The binder covers a mostly helical surface on the target, a STAS/SEC14 domain-containing protein from Cyanophyceae. The surface mixes charged side chains with hydrophobic patches and extends onto the tail of the chain. All structures and outcomes here are computed predictions, and none has been tested in the laboratory.

Target sequence: MSTVKVEVQLSSEELLKAVEQLSHADLEKFVSQVISLQAQRKASRLPADEAELLIKINQGIPSDIQTIYDKLITKRQAETLTTEEHRELLGLTEQMEKLQAQRIEYLAELARLRGISLTVLMENLGIQTQIYV

Starting binder sequence: SKETSRIIKKLLSLQAEFYRLEGKPLKEYLEIRKKIIKVLKELKKANPEIFQALANYYKNRPEQYIKVEGKKYTIYDLIKEVL

Folding the sequences together gives this model.
Amino acid sequence: MSTVKVEVQLSSEELLKAVEQLSHADLEKFVSQVISLQAQRKASRLPADEAELLIKINQGIPSDIQTIYDKLITKRQAETLTTEEHRELLGLTEQMEKLQAQRIEYLAELARLRGISLTVLMENLGIQTQIYV
Amino acid sequence: SKETSRIIKKLLSLQAEFYRLEGKPLKEYLEIRKKIIKVLKELKKANPEIFQALANYYKNRPEQYIKVEGKKYTIYDLIKEVL
Repeated sequence: MSTVKVEVQLSSEELLKAVEQLSHADLEKFVSQVISLQAQRKASRLPADEAELLIKINQGIPSDIQTIYDKLITKRQAETLTTEEHRELLGLTEQMEKLQAQRIEYLAELARLRGISLTVLMENLGIQTQIYV
Repeated sequence: SKETSRIIKKLLSLQAEFYRLEGKPLKEYLEIRKKIIKVLKELKKANPEIFQALANYYKNRPEQYIKVEGKKYTIYDLIKEVL
């Protein structure tokens, strides 16, 4: 008599029902094995979606844009900004504001994935926060 | 959420108009100021934490000002009215 292995897909709910049929001793052994598996996965790295968000959050402003912006701001503070440089500063300011709003949306999504508040996440990452009442 | 993202897009569009007010009459500034404050109130209601994060960003950027009739104005000046 020969046997054939057939692979089936189980939902997590179906798997739990199967696990519930185990004896108490077998259940205790299974739970120990699951805990060991979880520990091996946790010896790890961030989940891929969290790592991707962290990369985006930490990219910051492209360094060439930041350098031009800083120069133009210094000239504005010294009141030596030409008309053309003023137009360029406005465009860079708009671009930087769009990037910052996007960064805050990424932070909010990461906070949601981690089950913590945006404020707590930003404190954990060392990003300056201020809370107003 | 889609509502928060919509409000943020609306805010960014109005902020672009704000920066184009450099050297314009005060009356034009006051019109844009009203619109921005309204959208900031919508954002604060929809997502207070994102509002506070944006408030902190603008608080730390005093150099991002415009001059209207000799006075300096920032986005943070408008945020302070909503806090």

At the start, the binder's first helix lies along the target helix that carries T93, E94, E97, A101 and E105. Its third helix covers target I104 and A108 and reaches L118 and the tail, while binder loops meet target Y69, I73, R76 and H86. Each mutant carries replacements in the binder and is compared with the working design, the best one so far.

Q: What happens with E22T+I66R?

A: Predicted binding is greatly reduced. Binder E22, in a loop, forms a salt bridge with target R76 and rests against H86, whereas threonine keeps no lasting contact. On a nearby strand, the new R66 reaches target L90 but brings its positive charge close to R76. Losing an attraction while adding a repulsion plausibly explains the drop, though the two effects cannot be separated.

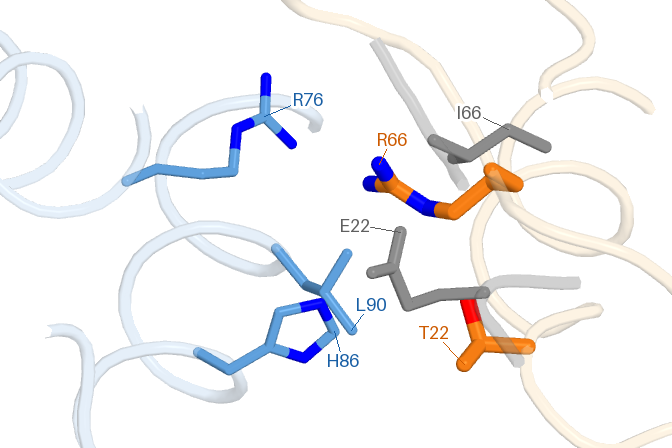
E22T and I66R near target R76, H86 and L90, with old side chains gray, new ones orange and target residues blue. The close-ups each come from a single predicted structure, whose polar contacts are dashed; the text follows the consensus of the predictions, so the two can differ.

Q: How does R20H+Y65H fare?

A: It sharply reduces predicted binding. In the first helix, R20 loses its salt bridge to target E94, which the shorter, mostly uncharged histidine only grazes. In the loop, H65 keeps the tyrosine's contact and backbone hydrogen bond with target R76. The lost charge pair is the more visible cause, but contacts also shift elsewhere, with binder L12 leaving target E97 and A53 leaving M122.

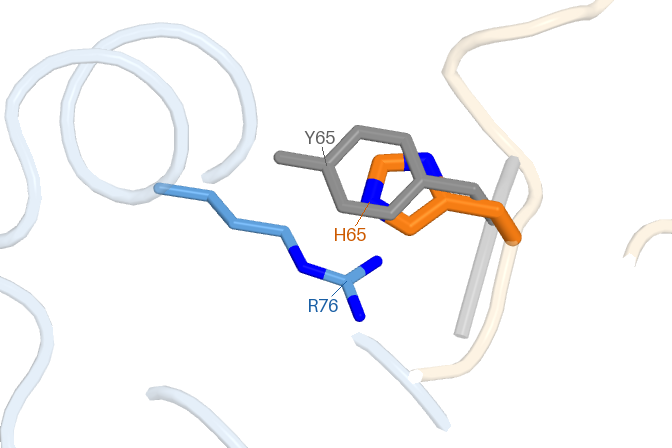
Y65H beside target R76.

Q: What does I50R+Y65W do?

A: Predicted binding is reduced. I50, in the third helix, sits against target I104 and A108. Arginine stays on I104 and hydrogen bonds to the backbone of A101, but gives up A108, and its charge probably suits this hydrophobic patch poorly. W65 meets target R76 much as tyrosine does, although binder E22 loses its salt bridge to that residue.

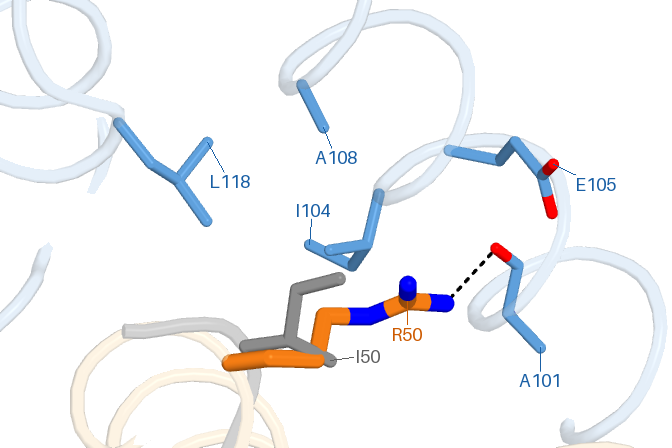
I50R with target A101, I104, E105, A108 and L118.

Q: What comes of L12R+Y19V?

A: Predicted binding falls steeply, and the binder can no longer be placed reliably on the target. Both positions are in the first helix. In the working design, L12 nestles against target E97, K98 and A101, while Y19 lies on T93 and hydrogen bonds to E97. Valine cannot make that bond, and arginine may fit badly beside K98, but there is no trustworthy structure to confirm either idea.

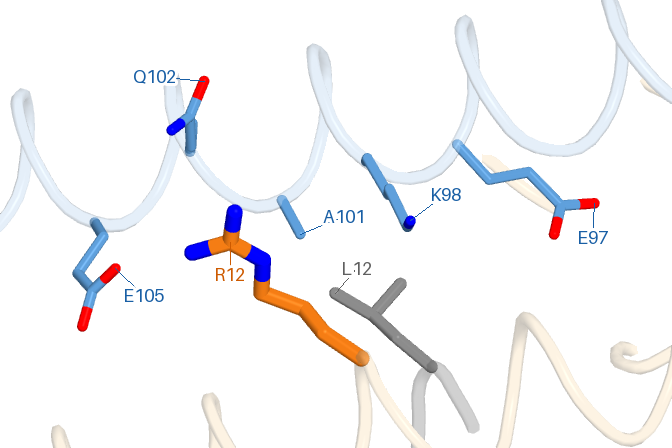
L12R with target E97, K98, A101, Q102 and E105.

Q: And L12F+E49Q?

A: The result is a large reduction in predicted binding, with the binder's placement uncertain. Phenylalanine keeps position 12 hydrophobic but may be too bulky for the space over target A101. E49, in the third helix, normally touches target S117 and L118 and hydrogen bonds to the L118 backbone, an interaction that neutral glutamine might weaken. Either replacement could be responsible.

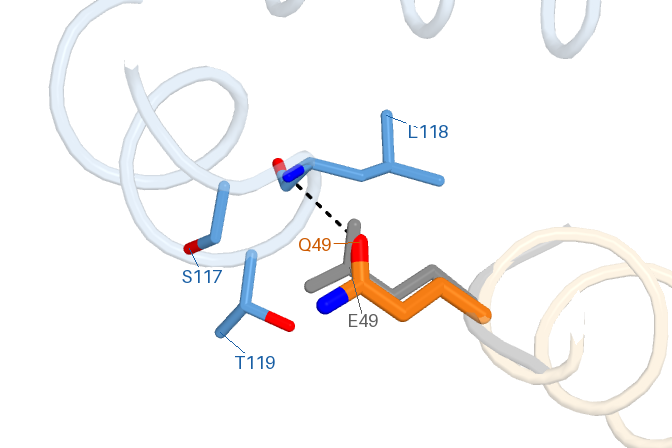
E49Q near target S117, L118 and T119.

Q: What is the effect of I50F+Y58F?

A: Predicted binding is much reduced, and no dependable arrangement of the complex emerges. Both replacements are in the third helix. F50 puts a rigid ring where isoleucine fits against target I104 and A108, and F58 lacks the hydroxyl with which tyrosine bonds to target E97. Crowding and a lost hydrogen bond are both reasonable guesses.

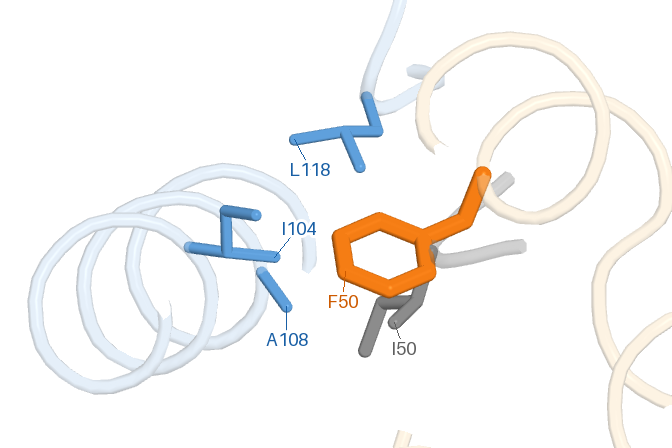
I50F with target I104, A108 and L118.

Q: How does R61K+I66V compare?

A: Predicted binding is essentially unchanged. Loop position 61 stays positive and makes no lasting target contact with either side chain. V66, like isoleucine, only brushes target R76 and brings no charge near it. Binder K59 loses its contact with target Y132 at no evident cost. The working design is kept.

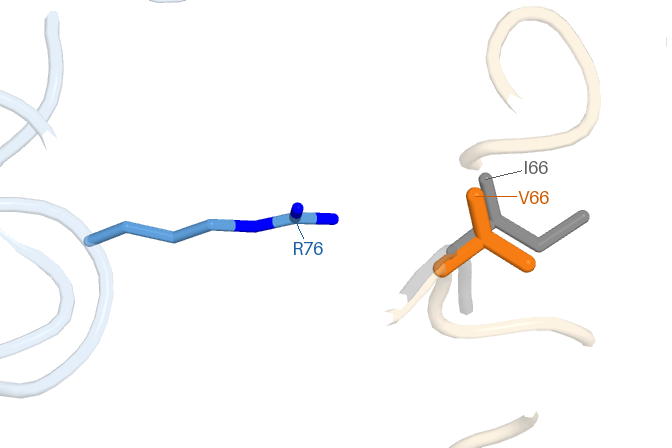
I66V beside target R76.

Q: What does Y58Q+N60Q bring?

A: Predicted binding is improved, and this mutant becomes the working design. In the third helix, Q58 keeps the hydrogen bond to target E97 without the tyrosine ring pressed against it. Q60 skims target Q128, as asparagine does, and now Q130 too. Binder L54 gains contact with target A101, while A53 leaves M122 and N56 loses its bond to the Q128 backbone. A slimmer donor at 58 may let the helix settle more comfortably, but neither replacement is tested alone.

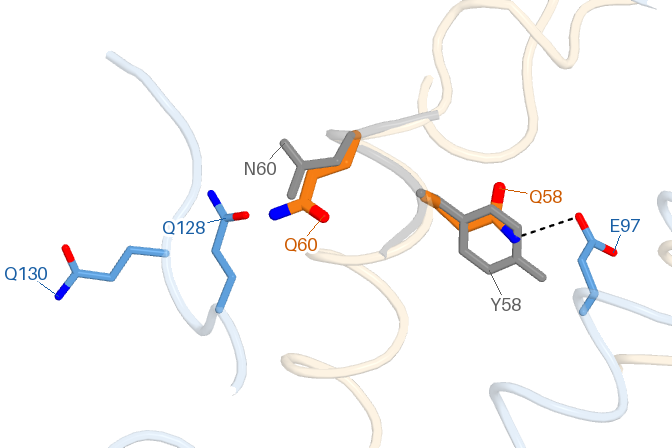
N60Q and Y58Q with target E97, Q128 and Q130.

Q: What about Y19R+E63L?

A: This pair improves predicted binding, and both replacements are carried into the working design. R19 still lies against target T93 but turns the tyrosine's hydrogen bond with E97 into a salt bridge, a natural match for this acidic stretch. Binder Q15 also gains a hydrogen bond to E97. In the loop, E63 touches target I73 and bonds to Y69. Leucine gives up that bond, spreads across I73, R76 and Q77, and forms a backbone hydrogen bond with R76. Either site could contribute to the gain.

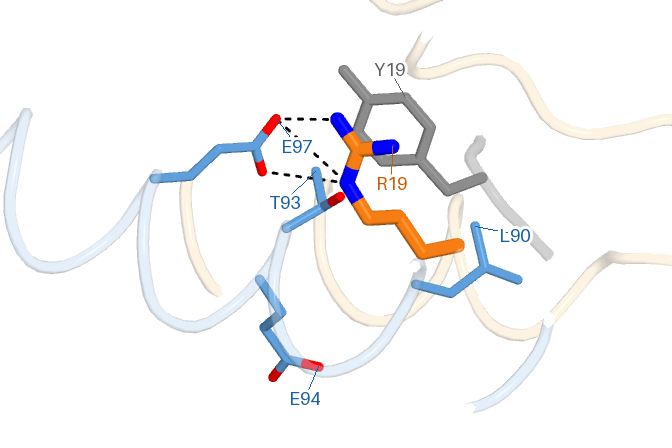
Y19R with target L90, T93, E94 and E97.

Q: What happens with T4V+E31K?

A: Predicted binding stays about the same, so neither replacement is kept. Position 4 in the first helix and position 31 in the second have no persistent contact with the target before or after, which probably explains why even a charge reversal goes unnoticed.

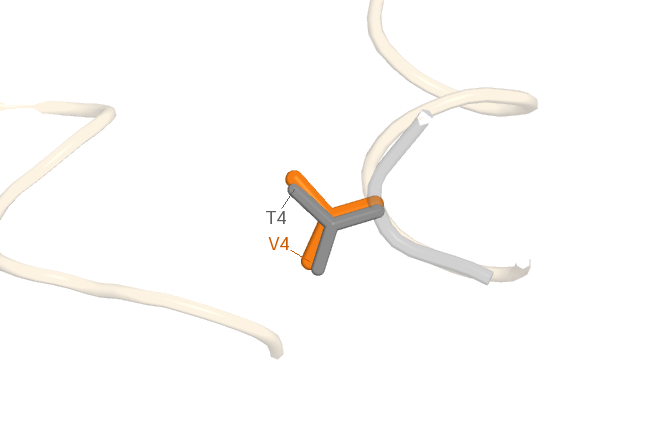
T4V, with no target residue close enough to be drawn.

Q: How does E42K+E81K fare?

A: There is no real change in predicted binding. These positions, in the second and fourth helices, stay clear of the target as either glutamate or lysine. Making the binder more positive away from the interface seems to offer nothing, despite the glutamates on the target, and the working design stands.

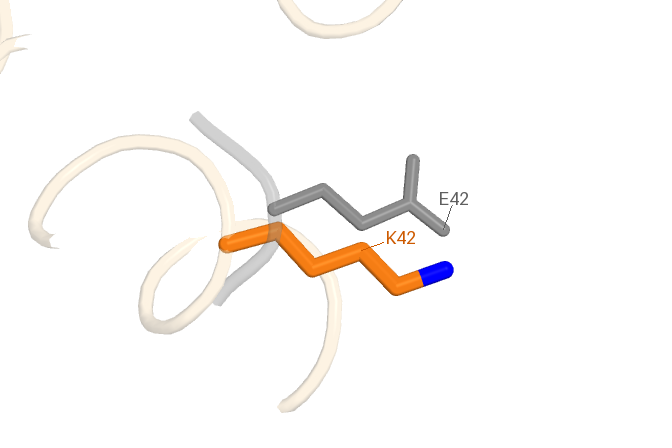
E42K, with no target residue near enough to appear.

Q: What follows from I8H+R19N?

A: Predicted binding is reduced. In the first helix, I8 touches target E105, and histidine adds a hydrogen bond to it and reaches A101 and I104. Yet binder I50, A53 and L54 lose contacts with target A108, I104 and A101, respectively, as though H8 were crowding the third helix. N19 leaves target T93 and holds E97 by a hydrogen bond in place of the salt bridge. A regained salt bridge between binder R20 and target E94 does not make up the difference.

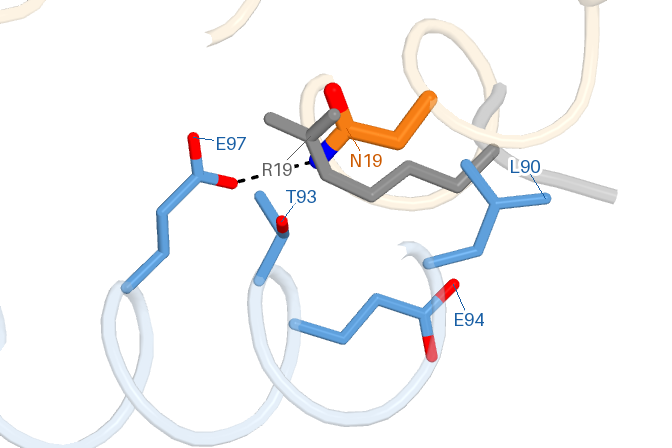
R19N with target L90, T93, E94 and E97.

Q: What does Y29A+L63E do?

A: It leaves predicted binding roughly unchanged. Position 29, in the second helix, is off the interface with either side chain. The restored E63 drops leucine's wider contact with target R76 and Q77 but stays on I73, keeps the backbone bond to R76 and recovers the hydrogen bond to Y69. This even trade suggests that R19 supplies most of the gain from Y19R+E63L. The working design retains Y29 and L63.

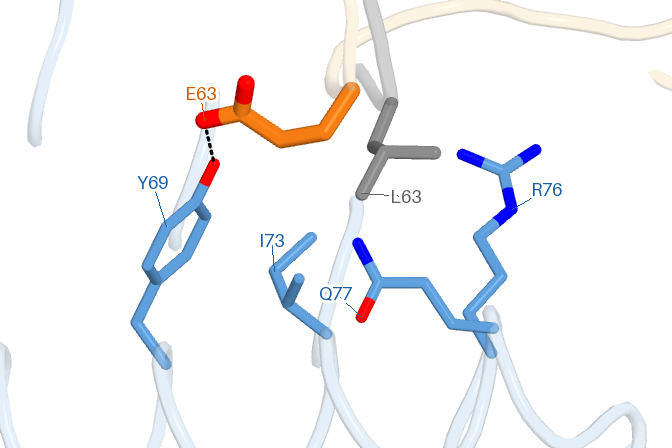
L63E with target Y69, I73, R76 and Q77.

Q: And Y29A+L30E?

A: Predicted binding holds about level, and the mutant is set aside. Neither of these second-helix neighbours engages the target, before or after replacement. Removing two large hydrophobic side chains could still affect the binder's own stability, which this comparison does not settle.

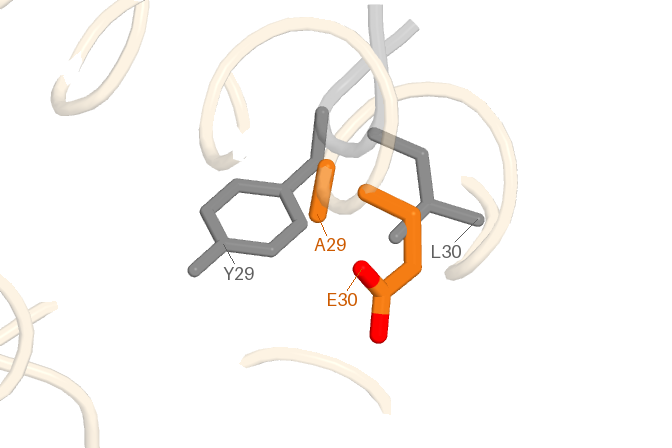
Y29A and L30E, with no target residue close enough to be shown.

Q: What is the effect of N56H+Y65E?

A: A reduction in predicted binding. In the third helix, H56 extends asparagine's contact with target T129 to Q128 and Q130. E65 keeps the backbone hydrogen bond to target R76, but loses the ring's contact and forms no salt bridge in return. Next door, binder L63 loses its backbone bond to R76 and Q64 leaves T93, although R61 gains a bond to Y69. Tyrosine may help position this loop, a role that histidine and tryptophan might also fill less well.

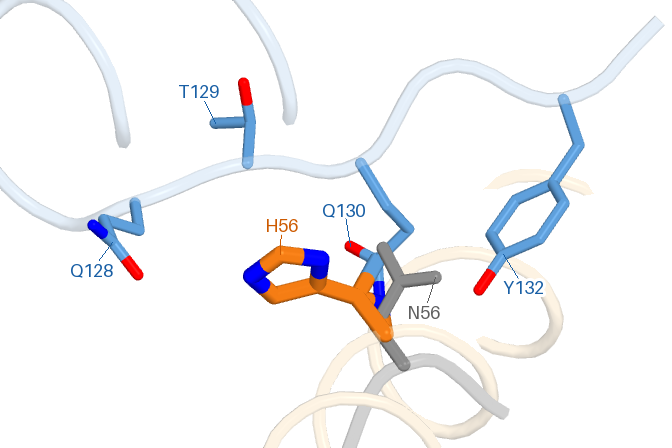
N56H with target Q128, T129, Q130 and Y132.

Q: How does L12Q+R61F compare?

A: Predicted binding is strongly reduced. Q12 keeps leucine's contact with target A101 but loses E97 and K98. Along the same helix, binder S5 loses its bond to target E105, Q15 its bond to E97, and A16 its contact with E94. F61 only lightly meets target Y69 and M96, where arginine has no lasting contact. The pattern suggests that leucine seats the first helix, though F61 may share the blame.

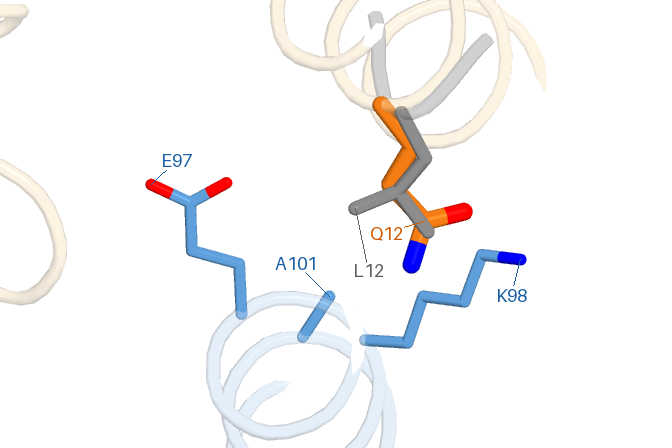
L12Q with target E97, K98 and A101.

Q: What comes of R19M+R61M?

A: Predicted binding drops a long way. Methionine at 19 touches target L90 but gives up T93 and the salt bridge to E97. M61, like arginine, stays off the target. The likeliest cause is that position 19 can no longer offer E97 a charge or a hydrogen bond, which would also fit the result with valine. An indirect effect of M61 remains possible.

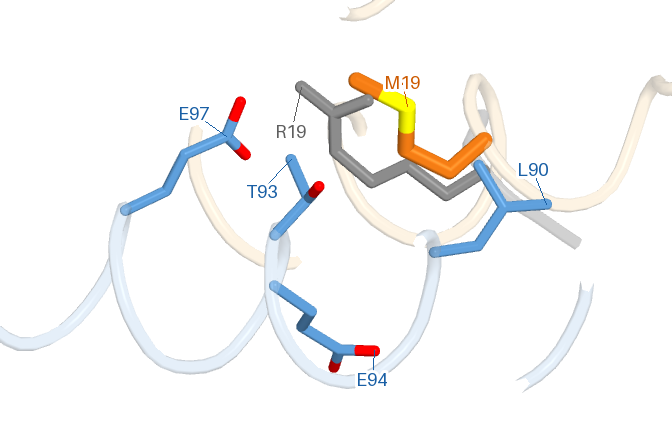
R19M with target L90, T93, E94 and E97.

Q: Which design is best overall?

A: It is the starting binder with Y19R+Y58Q+N60Q+E63L. Its predicted binding is greatly improved over the start, and its interface is modelled with confidence.

Final binder sequence: SKETSRIIKKLLSLQAEFRRLEGKPLKEYLEIRKKIIKVLKELKKANPEIFQALANYQKQRPLQYIKVEGKKYTIYDLIKEVL

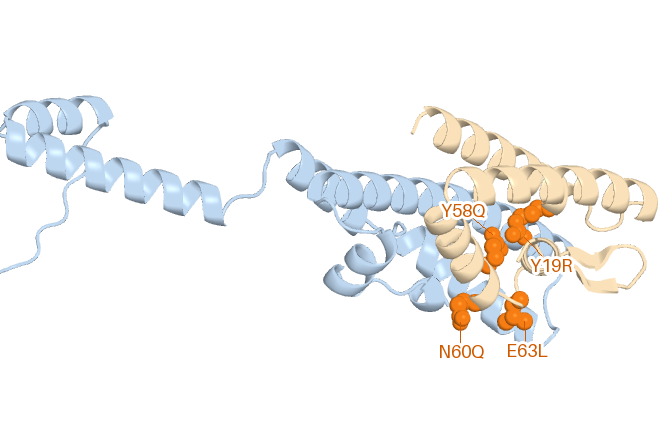
The final complex, with the target pale blue, the binder pale orange and the side chains that differ from the start as orange spheres.

Q: What does this target want from a binder?

A: The predictions favor surrounding target E97 with polar partners: a long, positive arginine at binder position 19, and hydrogen-bonding glutamines at 15 and 58. They also favor medium-sized aliphatic side chains on the same target helix, with L12 over A101, I50 against I104 and A108, and L54 alongside. Around target R76, they favor keeping Y65, while position 63 accepts leucine or glutamate. At the edges, binder E22 near target H86 and E49 at the L118 backbone appear worth retaining.

Because the replacements come in pairs, the warnings are inferences. The predictions argue against aromatic or charged side chains at 12 and 50, glutamine at 12, short or nonpolar residues at 19, side chains that cannot hydrogen bond at 58, and positive charge beside target R76. Changes away from the interface, such as those at 4, 29, 30, 31, 42 and 81, make little difference to predicted binding.